# Reading an Interface Residue by Residue: A Minibinder for a DUF2000 Protein

Arg135, the last residue of the target chain, was the most distinctive feature of this site: a positive charge right beside greasy Leu133. The target was the DUF2000 domain-containing protein from *Paenibacillus durus*. Near that arginine lay a nonpolar patch of Pro56, Leu58 and Leu133, and farther along came Lys2, Lys53 and acidic Glu121.

Every structure and every binding outcome discussed here was computed; none was measured.

Target sequence: MKVAIVIDKELPIGFAANTAAVLGVSLGNLASEIIGPDVKDADERIHRGITSKSIPILGGTKEQLKIIREKLNGEEFADLIFVDFSQIAQKSLDYATYTHKLQQTPGEDIEYLGCALYGPEKKIKHLTGSIGLLR

Starting binder sequence: GIEELKKLAKETFEEIDYLVAKGKIQEAIDLMDAFFIYHFNAVDEDTEDGNQLSFYVDNRLQFLKSYYSKLQ

Co-folded model of the target and the binder:
Amino acid sequence: MKVAIVIDKELPIGFAANTAAVLGVSLGNLASEIIGPDVKDADERIHRGITSKSIPILGGTKEQLKIIREKLNGEEFADLIFVDFSQIAQKSLDYATYTHKLQQTPGEDIEYLGCALYGPEKKIKHLTGSIGLLR
Amino acid sequence: GIEELKKLAKETFEEIDYLVAKGKIQEAIDLMDAFFIYHFNAVDEDTEDGNQLSFYVDNRLQFLKSYYSKLQ
């Protein structure tokens, strides 16, 4: 099992950080086995568990993100857990607006800013293995 | 195998440090990129050793690339 997050490499650092955080929140809920146990420090204080899996942040193009997201609709990748984050999501002031705008948008017209992936290593490598780390 | 990948990681980070010390920052970044792609596709993260190695390698490369890319 492997994790990767692909972010639009043209995003300003604040947008890229926010996009990765939003994707990480959803991914952690959908695949909670990624989260390790709580840990005690030397003073017996509890630190909540964080990821036990590496989460490389990859810098892709808008075209690469669109291709990946379209492939995820196919039966070949039906066993992957994934989360997308679109320009519609980024520009919406609340969840109701996001929902309404997305409902009015054909899938082929959606522009993606990021995608988080979790699943079998061969499939994650197939989708993302040529994309390098975000700068 | 995993021991060869661990050795390659160690040698690669040493070479990155050497290139940085010589002021060859772009060459160091290029090596970071090349090694990341290789490691990402070569490692078996379903093993404890592979998962631990990826945790170390990916975090270290992400930090180094971000830090040194600002210097370019």

The binder was a small helical protein of 72 residues. It met the target through helix 2, helix 3 and the loop between them. Each mutant was compared with the incumbent, the best design up to that point.

## 1. I29L/F40Y

The binder with I29L/F40Y was predicted to bind the target more avidly than the starting design, and it became the incumbent. Both positions sat on helix 2. Residue 29 had no steady target contact before or after. Phe40 had lain against Lys2, Ala4, Pro56, Lys125, Thr128 and Gly129, with its backbone hydrogen-bonded to Lys2. Tyr40 kept most of that packing but lost Ala4 and the backbone bond, while its side chain gained a hydrogen bond to Thr128. Tyrosine probably suited the spot because it stayed aromatic while adding a polar group, though the pair was never separated.

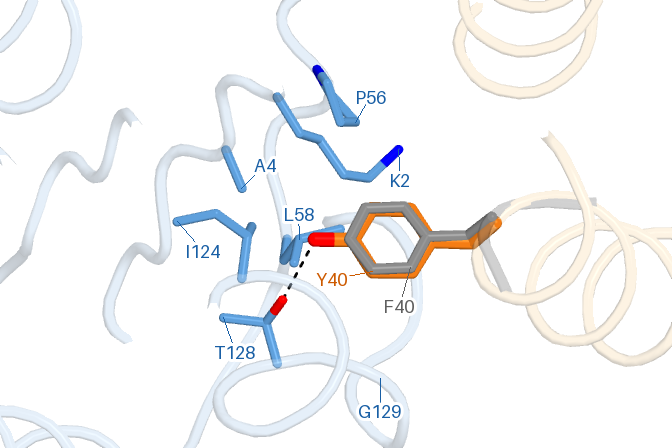
Close-up of F40Y, with the old side chain in gray, the new one in orange and target residues Lys2, Ala4, Pro56, Leu58, Ile124, Thr128 and Gly129 in blue. Here and below, any dashes link polar atoms that lie close in one sampled model; the text follows the consensus of the predictions, so the two can differ.

## 2. F36Y/D44E/E45D/S54T

In the presence of F36Y/D44E/E45D/S54T, predicted binding to the target appeared strongly diminished, so the incumbent stayed. Phe36, on helix 2, had covered Pro56, Leu58, Gly132 and Leu133. In the loop, Glu45 had formed salt bridges with Lys2 and Lys53, and Asp44 had sat near the like-charged Glu121. Ser54, on helix 3, had only grazed the target's own Ser54. The mutant gave no dependable bound arrangement, so its new contacts could not be read. One possible factor was the shorter reach of Asp45 toward the two lysines, but four replacements shared the blame.

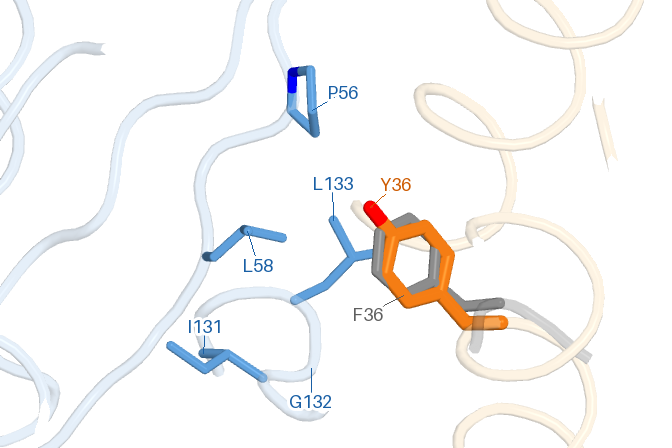
Close-up of F36Y with target residues Pro56, Leu58, Ile131, Gly132 and Leu133.

## 3. F36M/A42K/D44K/D46M

The effect of F36M/A42K/D44K/D46M on predicted binding was severely detrimental, and the incumbent was kept. Phe36 had again been covering the nonpolar patch, and Ala42, at the end of helix 2, had lightly touched Lys125. Asp44 had sat near Glu121. Asp46 had used its side chain to hydrogen-bond the backbone of Met1, and its own backbone to bond Glu121. No trustworthy pose emerged for the mutant. Methionine is a poor stand-in for aspartate's hydrogen bonding, which may have contributed, but the set did not isolate any one change.

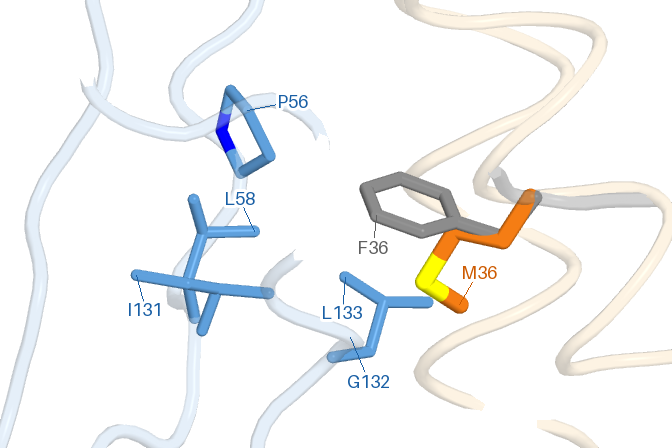
Close-up of F36M, laid onto the earlier design's pose, with target residues Pro56, Leu58, Ile131, Gly132 and Leu133.

## 4. K65I

Taken on its own, K65I appeared to favor binding in the predictions, and the mutant became the new incumbent. Lys65, on helix 3, had hydrogen-bonded through its side chain to the backbone of Leu133. Ile65 gave up that bond and instead packed against Leu133 and Arg135. Elsewhere, the binder's Asp33 gained a salt bridge with Arg135. The likely reason was that a greasy side chain matched Leu133 and removed a positive charge from the neighborhood of Arg135. Because this was a single replacement, the credit was clear.

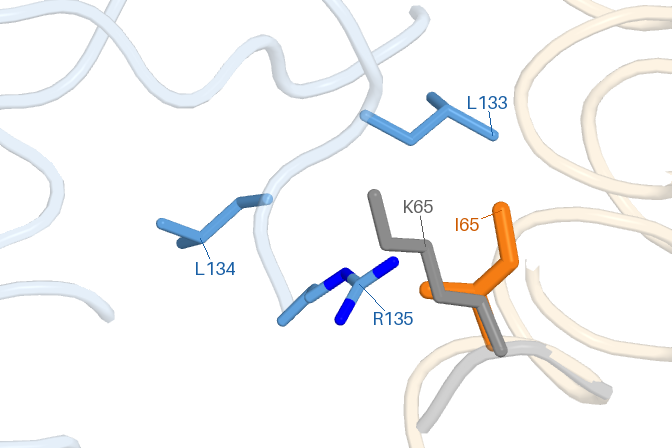
Close-up of K65I with target residues Leu133, Leu134 and Arg135.

## 5. I37L/A42I/D44I/F55Y

Carrying I37L/A42I/D44I/F55Y, the binder was, in relation to the incumbent, predicted to be greatly impaired in binding, and it was set aside. Ile37, on helix 2, had packed against Ser130; Leu37 made only glancing contacts from Gly129 to Gly132. Ile42 and Ile44 each gained a backbone hydrogen bond, to Lys125 and Glu121 respectively. On helix 3, Tyr55 kept Phe55's contacts with Ser52 and Lys53 but lost Thr51. Meanwhile Val43 lost its backbone bond to Lys125, and Glu45 lost both its salt bridge with Lys2 and its backbone bond to Lys53. The lost charge pairing probably hurt, whichever replacement caused it.

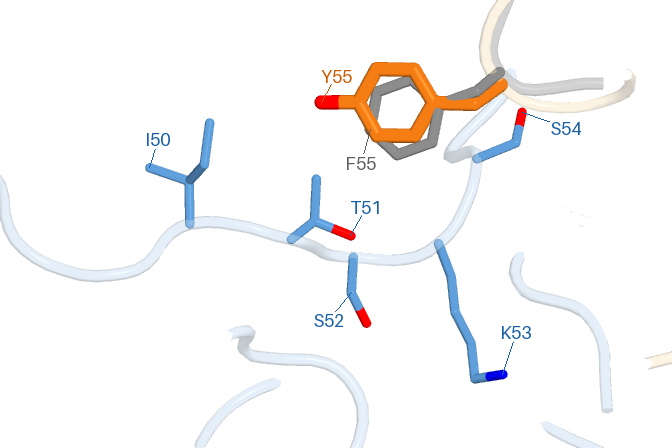
Close-up of F55Y with target residues Ile50, Thr51, Ser52, Lys53 and Ser54.

## 6. Y40T/F55Y

The binder bearing Y40T/F55Y was predicted to stick to the target worse than the incumbent, which therefore stayed. Tyr40 had packed broadly and hydrogen-bonded Thr128. Thr40 kept only a hydrogen bond to Lys2. Tyr55 still packed against Ser52 and Lys53, and its side chain newly bonded the backbone of Thr51. Glu45's backbone bond to Lys53 disappeared. Threonine was probably too small to cover the surface that tyrosine had covered, although the change at position 55 came along with it.

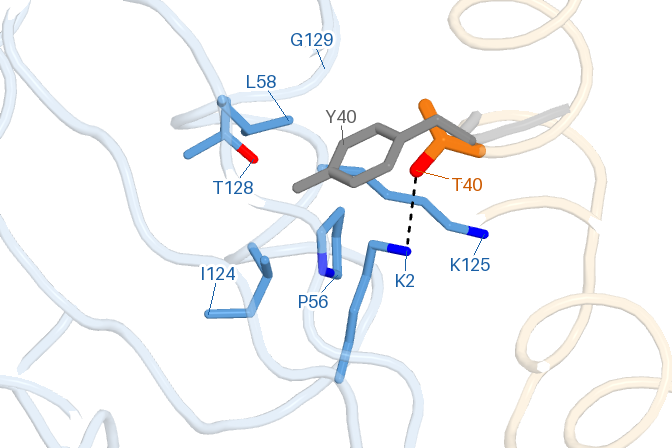
Close-up of Y40T with target residues Lys2, Pro56, Leu58, Ile124, Lys125, Thr128 and Gly129.

## 7. F36R/D58R/L61R/I65M

The binder with F36R/D58R/L61R/I65M was predicted to bind the target far less avidly than the incumbent, which held its place. Phe36 had covered the nonpolar patch, and Ile65 had packed against Leu133 and Arg135. Both Asp58 and Leu61 lay on helix 3: the first hydrogen-bonded Ser54, the second brushed Leu133. The mutant settled into no reliable pose. Arginine's charge was probably unwelcome against greasy residues, but the combination left each share unknown.

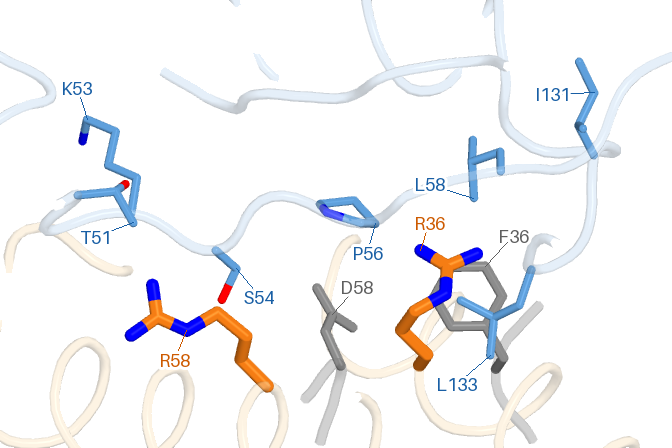
Close-up of F36R and D58R with target residues Thr51, Lys53, Ser54, Pro56, Leu58, Ile131 and Leu133.

## 8. F36E

In the presence of F36E, predicted binding to the target appeared strongly diminished, and the incumbent was retained. Glu36 kept contact with Leu133 but lost Pro56, Leu58 and Gly132. There was some compensation: Tyr40 reached Leu58, and Ser69 on helix 3 hydrogen-bonded Arg135. It was evidently not enough. The plausible reading was that a negatively charged side chain suited this nonpolar patch badly. Here the replacement stood alone, so the loss belonged to it.

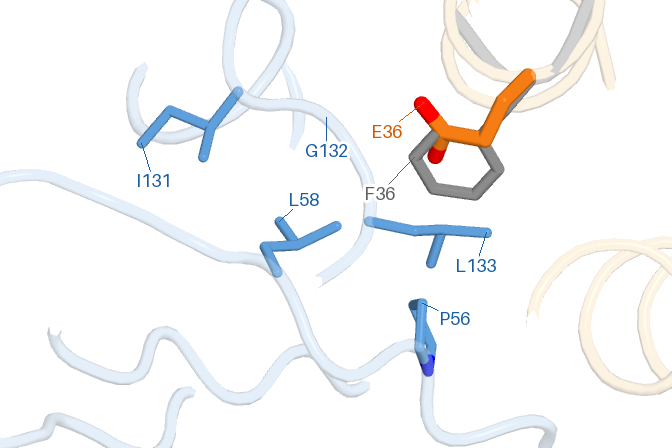
Close-up of F36E with target residues Pro56, Leu58, Ile131, Gly132 and Leu133.

## 9. I37S/A42F/V43N/F55N

The effect of I37S/A42F/V43N/F55N on predicted binding was severely detrimental, so the incumbent stood. Ser37 lost Ile37's steady contact with Ser130. Phe42 touched Lys125 as lightly as alanine had, and Asn43 preserved the backbone hydrogen bond to Lys125. Asn55 packed against Ser54 in place of Phe55's contacts with Thr51, Ser52 and Lys53. Glu45 again lost its backbone bond to Lys53. Trading hydrophobic bulk for small polar groups at positions 37 and 55 probably weakened the packing, though neither was tested alone.

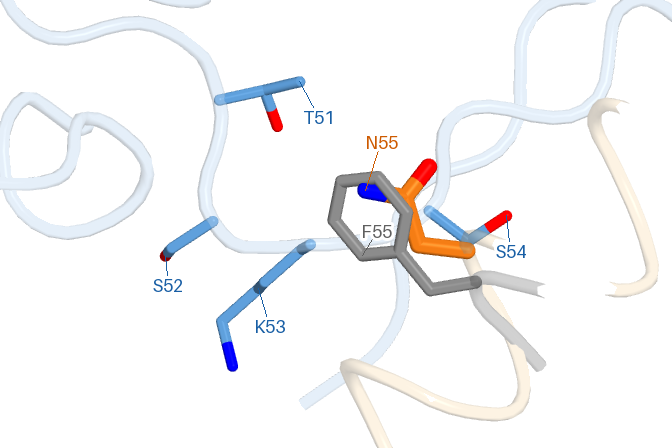
Close-up of F55N with target residues Thr51, Ser52, Lys53 and Ser54.

## 10. L29F

Taken on its own, L29F appeared to disfavor binding in the predictions, and the incumbent remained. Leu29 had only brushed Arg135. Phe29 packed against it properly, which sounds like a gain, yet Gln62 on helix 3 lost its packing against Leu133. Perhaps the larger ring disturbed its surroundings, but the contacts did not fully explain the result.

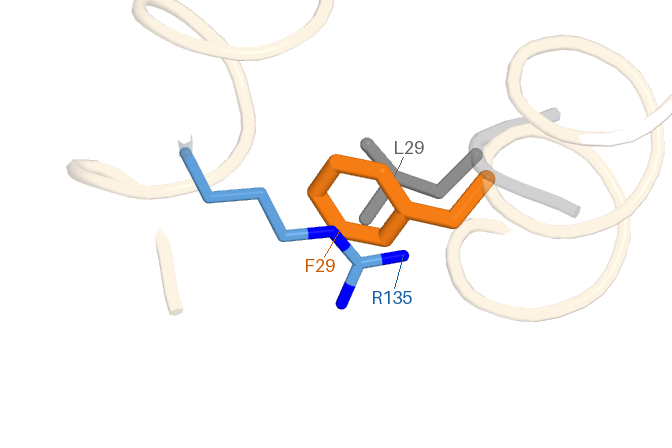
Close-up of L29F with target residue Arg135.

## 11. I37V/E45R/S54G/S66F

Carrying I37V/E45R/S54G/S66F, the binder was, in relation to the incumbent, predicted to be greatly impaired in binding, and it was dropped. Ile37 had packed against Ser130, Glu45 had paired with Lys2 and Lys53, and the backbone of the binder's Ser54 had bonded the target's Ser54. Ser66, on helix 3, had skimmed Leu134 and Arg135. The mutant's pose was too uncertain to read. Arg45 would have set positive charge against two lysines, a likely contributor among four changes.

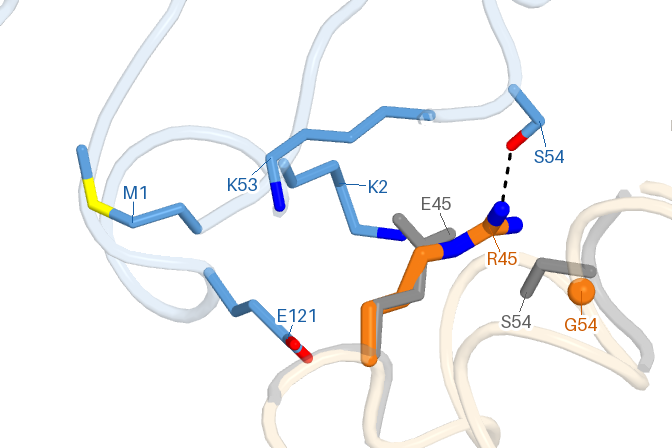
Close-up of E45R and S54G with target residues Met1, Lys2, Lys53, Ser54 and Glu121.

## 12. D58N

The binder bearing D58N was predicted to stick to the target about as well as the incumbent, which was left in place. Asn58 kept the side-chain hydrogen bond to Ser54. Around it, Tyr40 gained a backbone bond to Lys2 while Val43 lost its own to Lys125. Asparagine is close to aspartate in size and remains polar, which probably explained the even result: the negative charge seemed dispensable here.

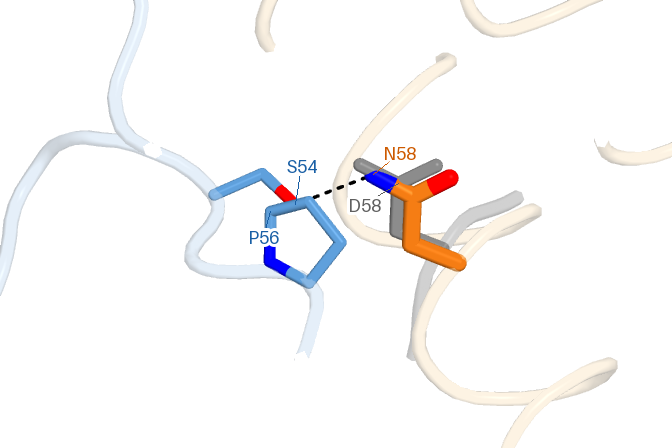
Close-up of D58N with target residues Ser54 and Pro56.

## 13. D49E/N51S/D58N/S69T

The binder with D49E/N51S/D58N/S69T was predicted to bind the target about as avidly as the incumbent, so nothing was carried forward. All four positions lay on helix 3. Residue 49 had no steady contact either way. Asn51's side chain had bonded the backbone of Ser52, whereas Ser51 only grazed it. Asn58 still bonded Ser54, and Thr69 packed against Arg135 as Ser69 had. Tyr40 gained a backbone bond to Lys2, while Val43 and Glu45 lost theirs to Lys125 and Lys53. Small gains and losses may have cancelled.

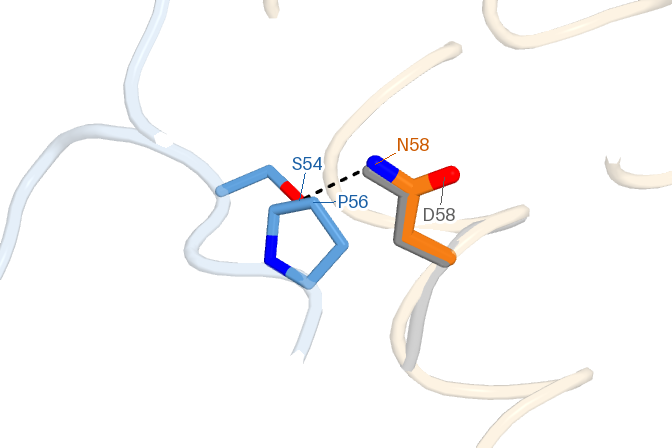
Close-up of D58N, from the mutant D49E/N51S/D58N/S69T, with target residues Ser54 and Pro56.

## 14. F36H/D58N/S66H/S69T

In the presence of F36H/D58N/S66H/S69T, predicted binding to the target appeared enhanced, and this mutant became the incumbent. His36 gave up Pro56 and Leu58 but kept Gly132 and Leu133, and its side chain hydrogen-bonded the backbone of Ile131. Asn58 held Ser54 and also packed against Pro56, while Tyr40 took up contact with Leu58. His66 packed against Arg135, and Thr69 both packed against and hydrogen-bonded it. Leu61 now packed against Leu133. Histidine may have worked at position 36 by combining a flat ring with a polar edge. D58N alone had been neutral, so the gain probably needed the other replacements, but their shares were unresolved.

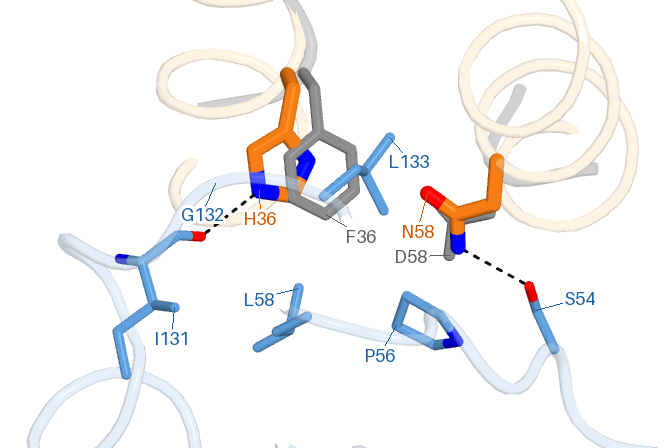
Close-up of F36H and D58N with target residues Ser54, Pro56, Leu58, Ile131, Gly132 and Leu133.

## 15. E45G/F55Y

The effect of E45G/F55Y on predicted binding was detrimental, and the incumbent was kept. Glu45 had held a salt bridge with Lys2 and backbone bonds to Lys53 and Glu121; Gly45 retained only the one to Glu121. Tyr55 bonded the backbone of Thr51 but lost its packing against Ser54. Asp46's backbone bond to Glu121 and Thr69's bond to Arg135 also vanished. Glycine has no side chain with which to answer Lys2's charge, the likeliest cause, though Tyr55 may have added to it.

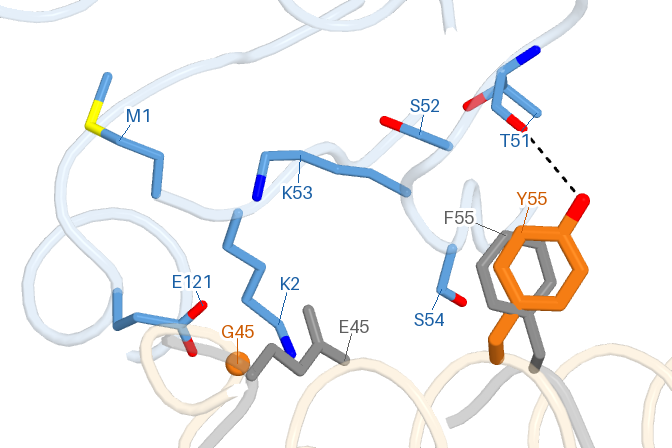
Close-up of F55Y and E45G with target residues Met1, Lys2, Thr51, Ser52, Lys53, Ser54 and Glu121.

## 16. D44R/D46L

Taken together, D44R/D46L appeared to disfavor binding strongly in the predictions, and the incumbent stayed. On charge alone, Arg44 should have suited Glu121 better than Asp44 did. But Asp46 had bonded the backbone of Met1 through its side chain, and leucine cannot do that. This loss may have outweighed any benefit at position 44. With no dependable pose for the mutant, the question stayed open.

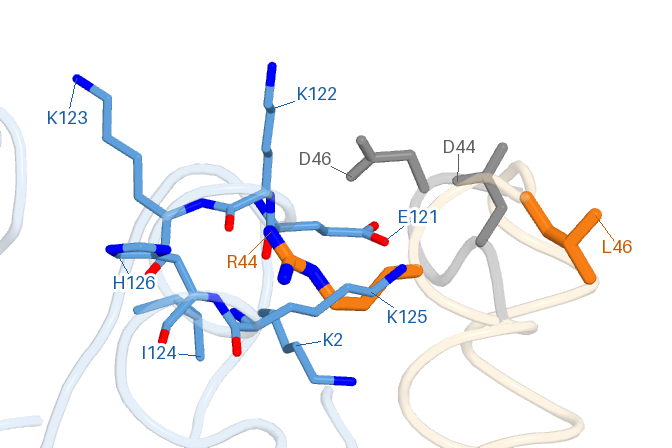
Close-up of D44R and D46L, laid onto the earlier design's pose, with target residues Lys2, Glu121, Lys122, Lys123, Ile124, Lys125 and His126.

## 17. Y40W/L61V

Carrying Y40W/L61V, the binder was, in relation to the incumbent, predicted to be greatly impaired in binding, and it was not adopted. Trp40 kept the hydrogen bonds to Lys2 and Thr128 and reached Ala4 and Ile124, but lost Leu58 and Gly129. Val61 still packed against Leu133. Farther away, His36 lost its bond to Ile131, Ile37 its contact with Ser130, and Val43 its backbone bond to Lys125. Tryptophan's extra bulk may have shifted its neighbors, though L61V could have played a part.

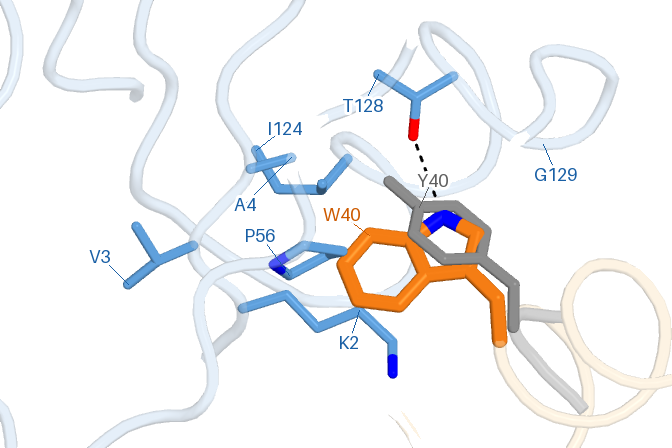
Close-up of Y40W with target residues Lys2, Val3, Ala4, Pro56, Ile124, Thr128 and Gly129.

## The design that remained

The best design overall was therefore the mutant from section 14, which also carried I29L, F40Y and K65I. It was predicted to bind far better than the starting design.

Final binder sequence: GIEELKKLAKETFEEIDYLVAKGKIQEALDLMDAFHIYHYNAVDEDTEDGNQLSFYVNNRLQFLIHYYTKLQ

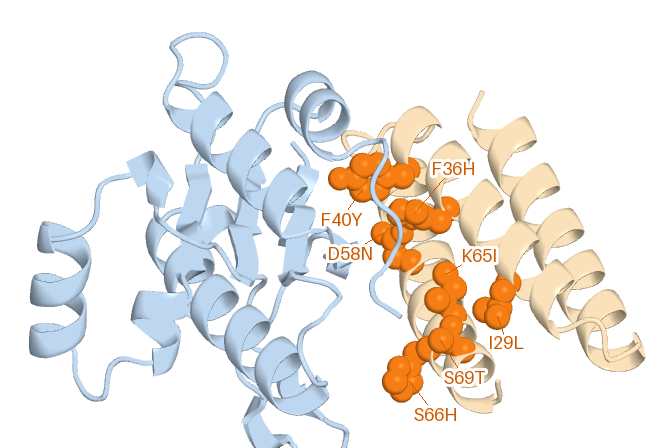
The whole final complex, with the target in pale blue, the binder in pale orange and the side chains that differ from the start shown as orange spheres.

## What this target wants from a binder

The predictions favored a binder that matched each part of the site in kind. Around Leu133 and Arg135, position 65 wanted a greasy side chain: isoleucine beat lysine in a clean comparison. Position 36 wanted a ring that could pack near Leu133. Phenylalanine served and histidine joined a winning set, whereas glutamate failed alone and tyrosine, methionine and arginine failed in company. Histidine at 66 and threonine at 69 accompanied a gain beside Arg135, without individual proof. At position 29, leucine was preferred to phenylalanine.

Position 40 favored tyrosine, which could both pack and hydrogen-bond Thr128. Threonine and tryptophan each appeared in weaker mutants, suggesting that size mattered in both directions.

In the loop, the safest course was to keep the acids. Glutamate at 45 answered Lys2, and every set that replaced it lost ground. Aspartate at 46 held Met1's backbone, and both sets that removed it did badly. Aspartate at 44 looked awkward near Glu121, yet no set that changed it succeeded.

Isoleucine at 37 and phenylalanine at 55 were also best left alone, though neither was tested singly. Position 58 accepted aspartate or asparagine, since either could bond Ser54. Above all, the predictions warned against placing charge on the nonpolar patch and against giving up the acid that faced Lys2.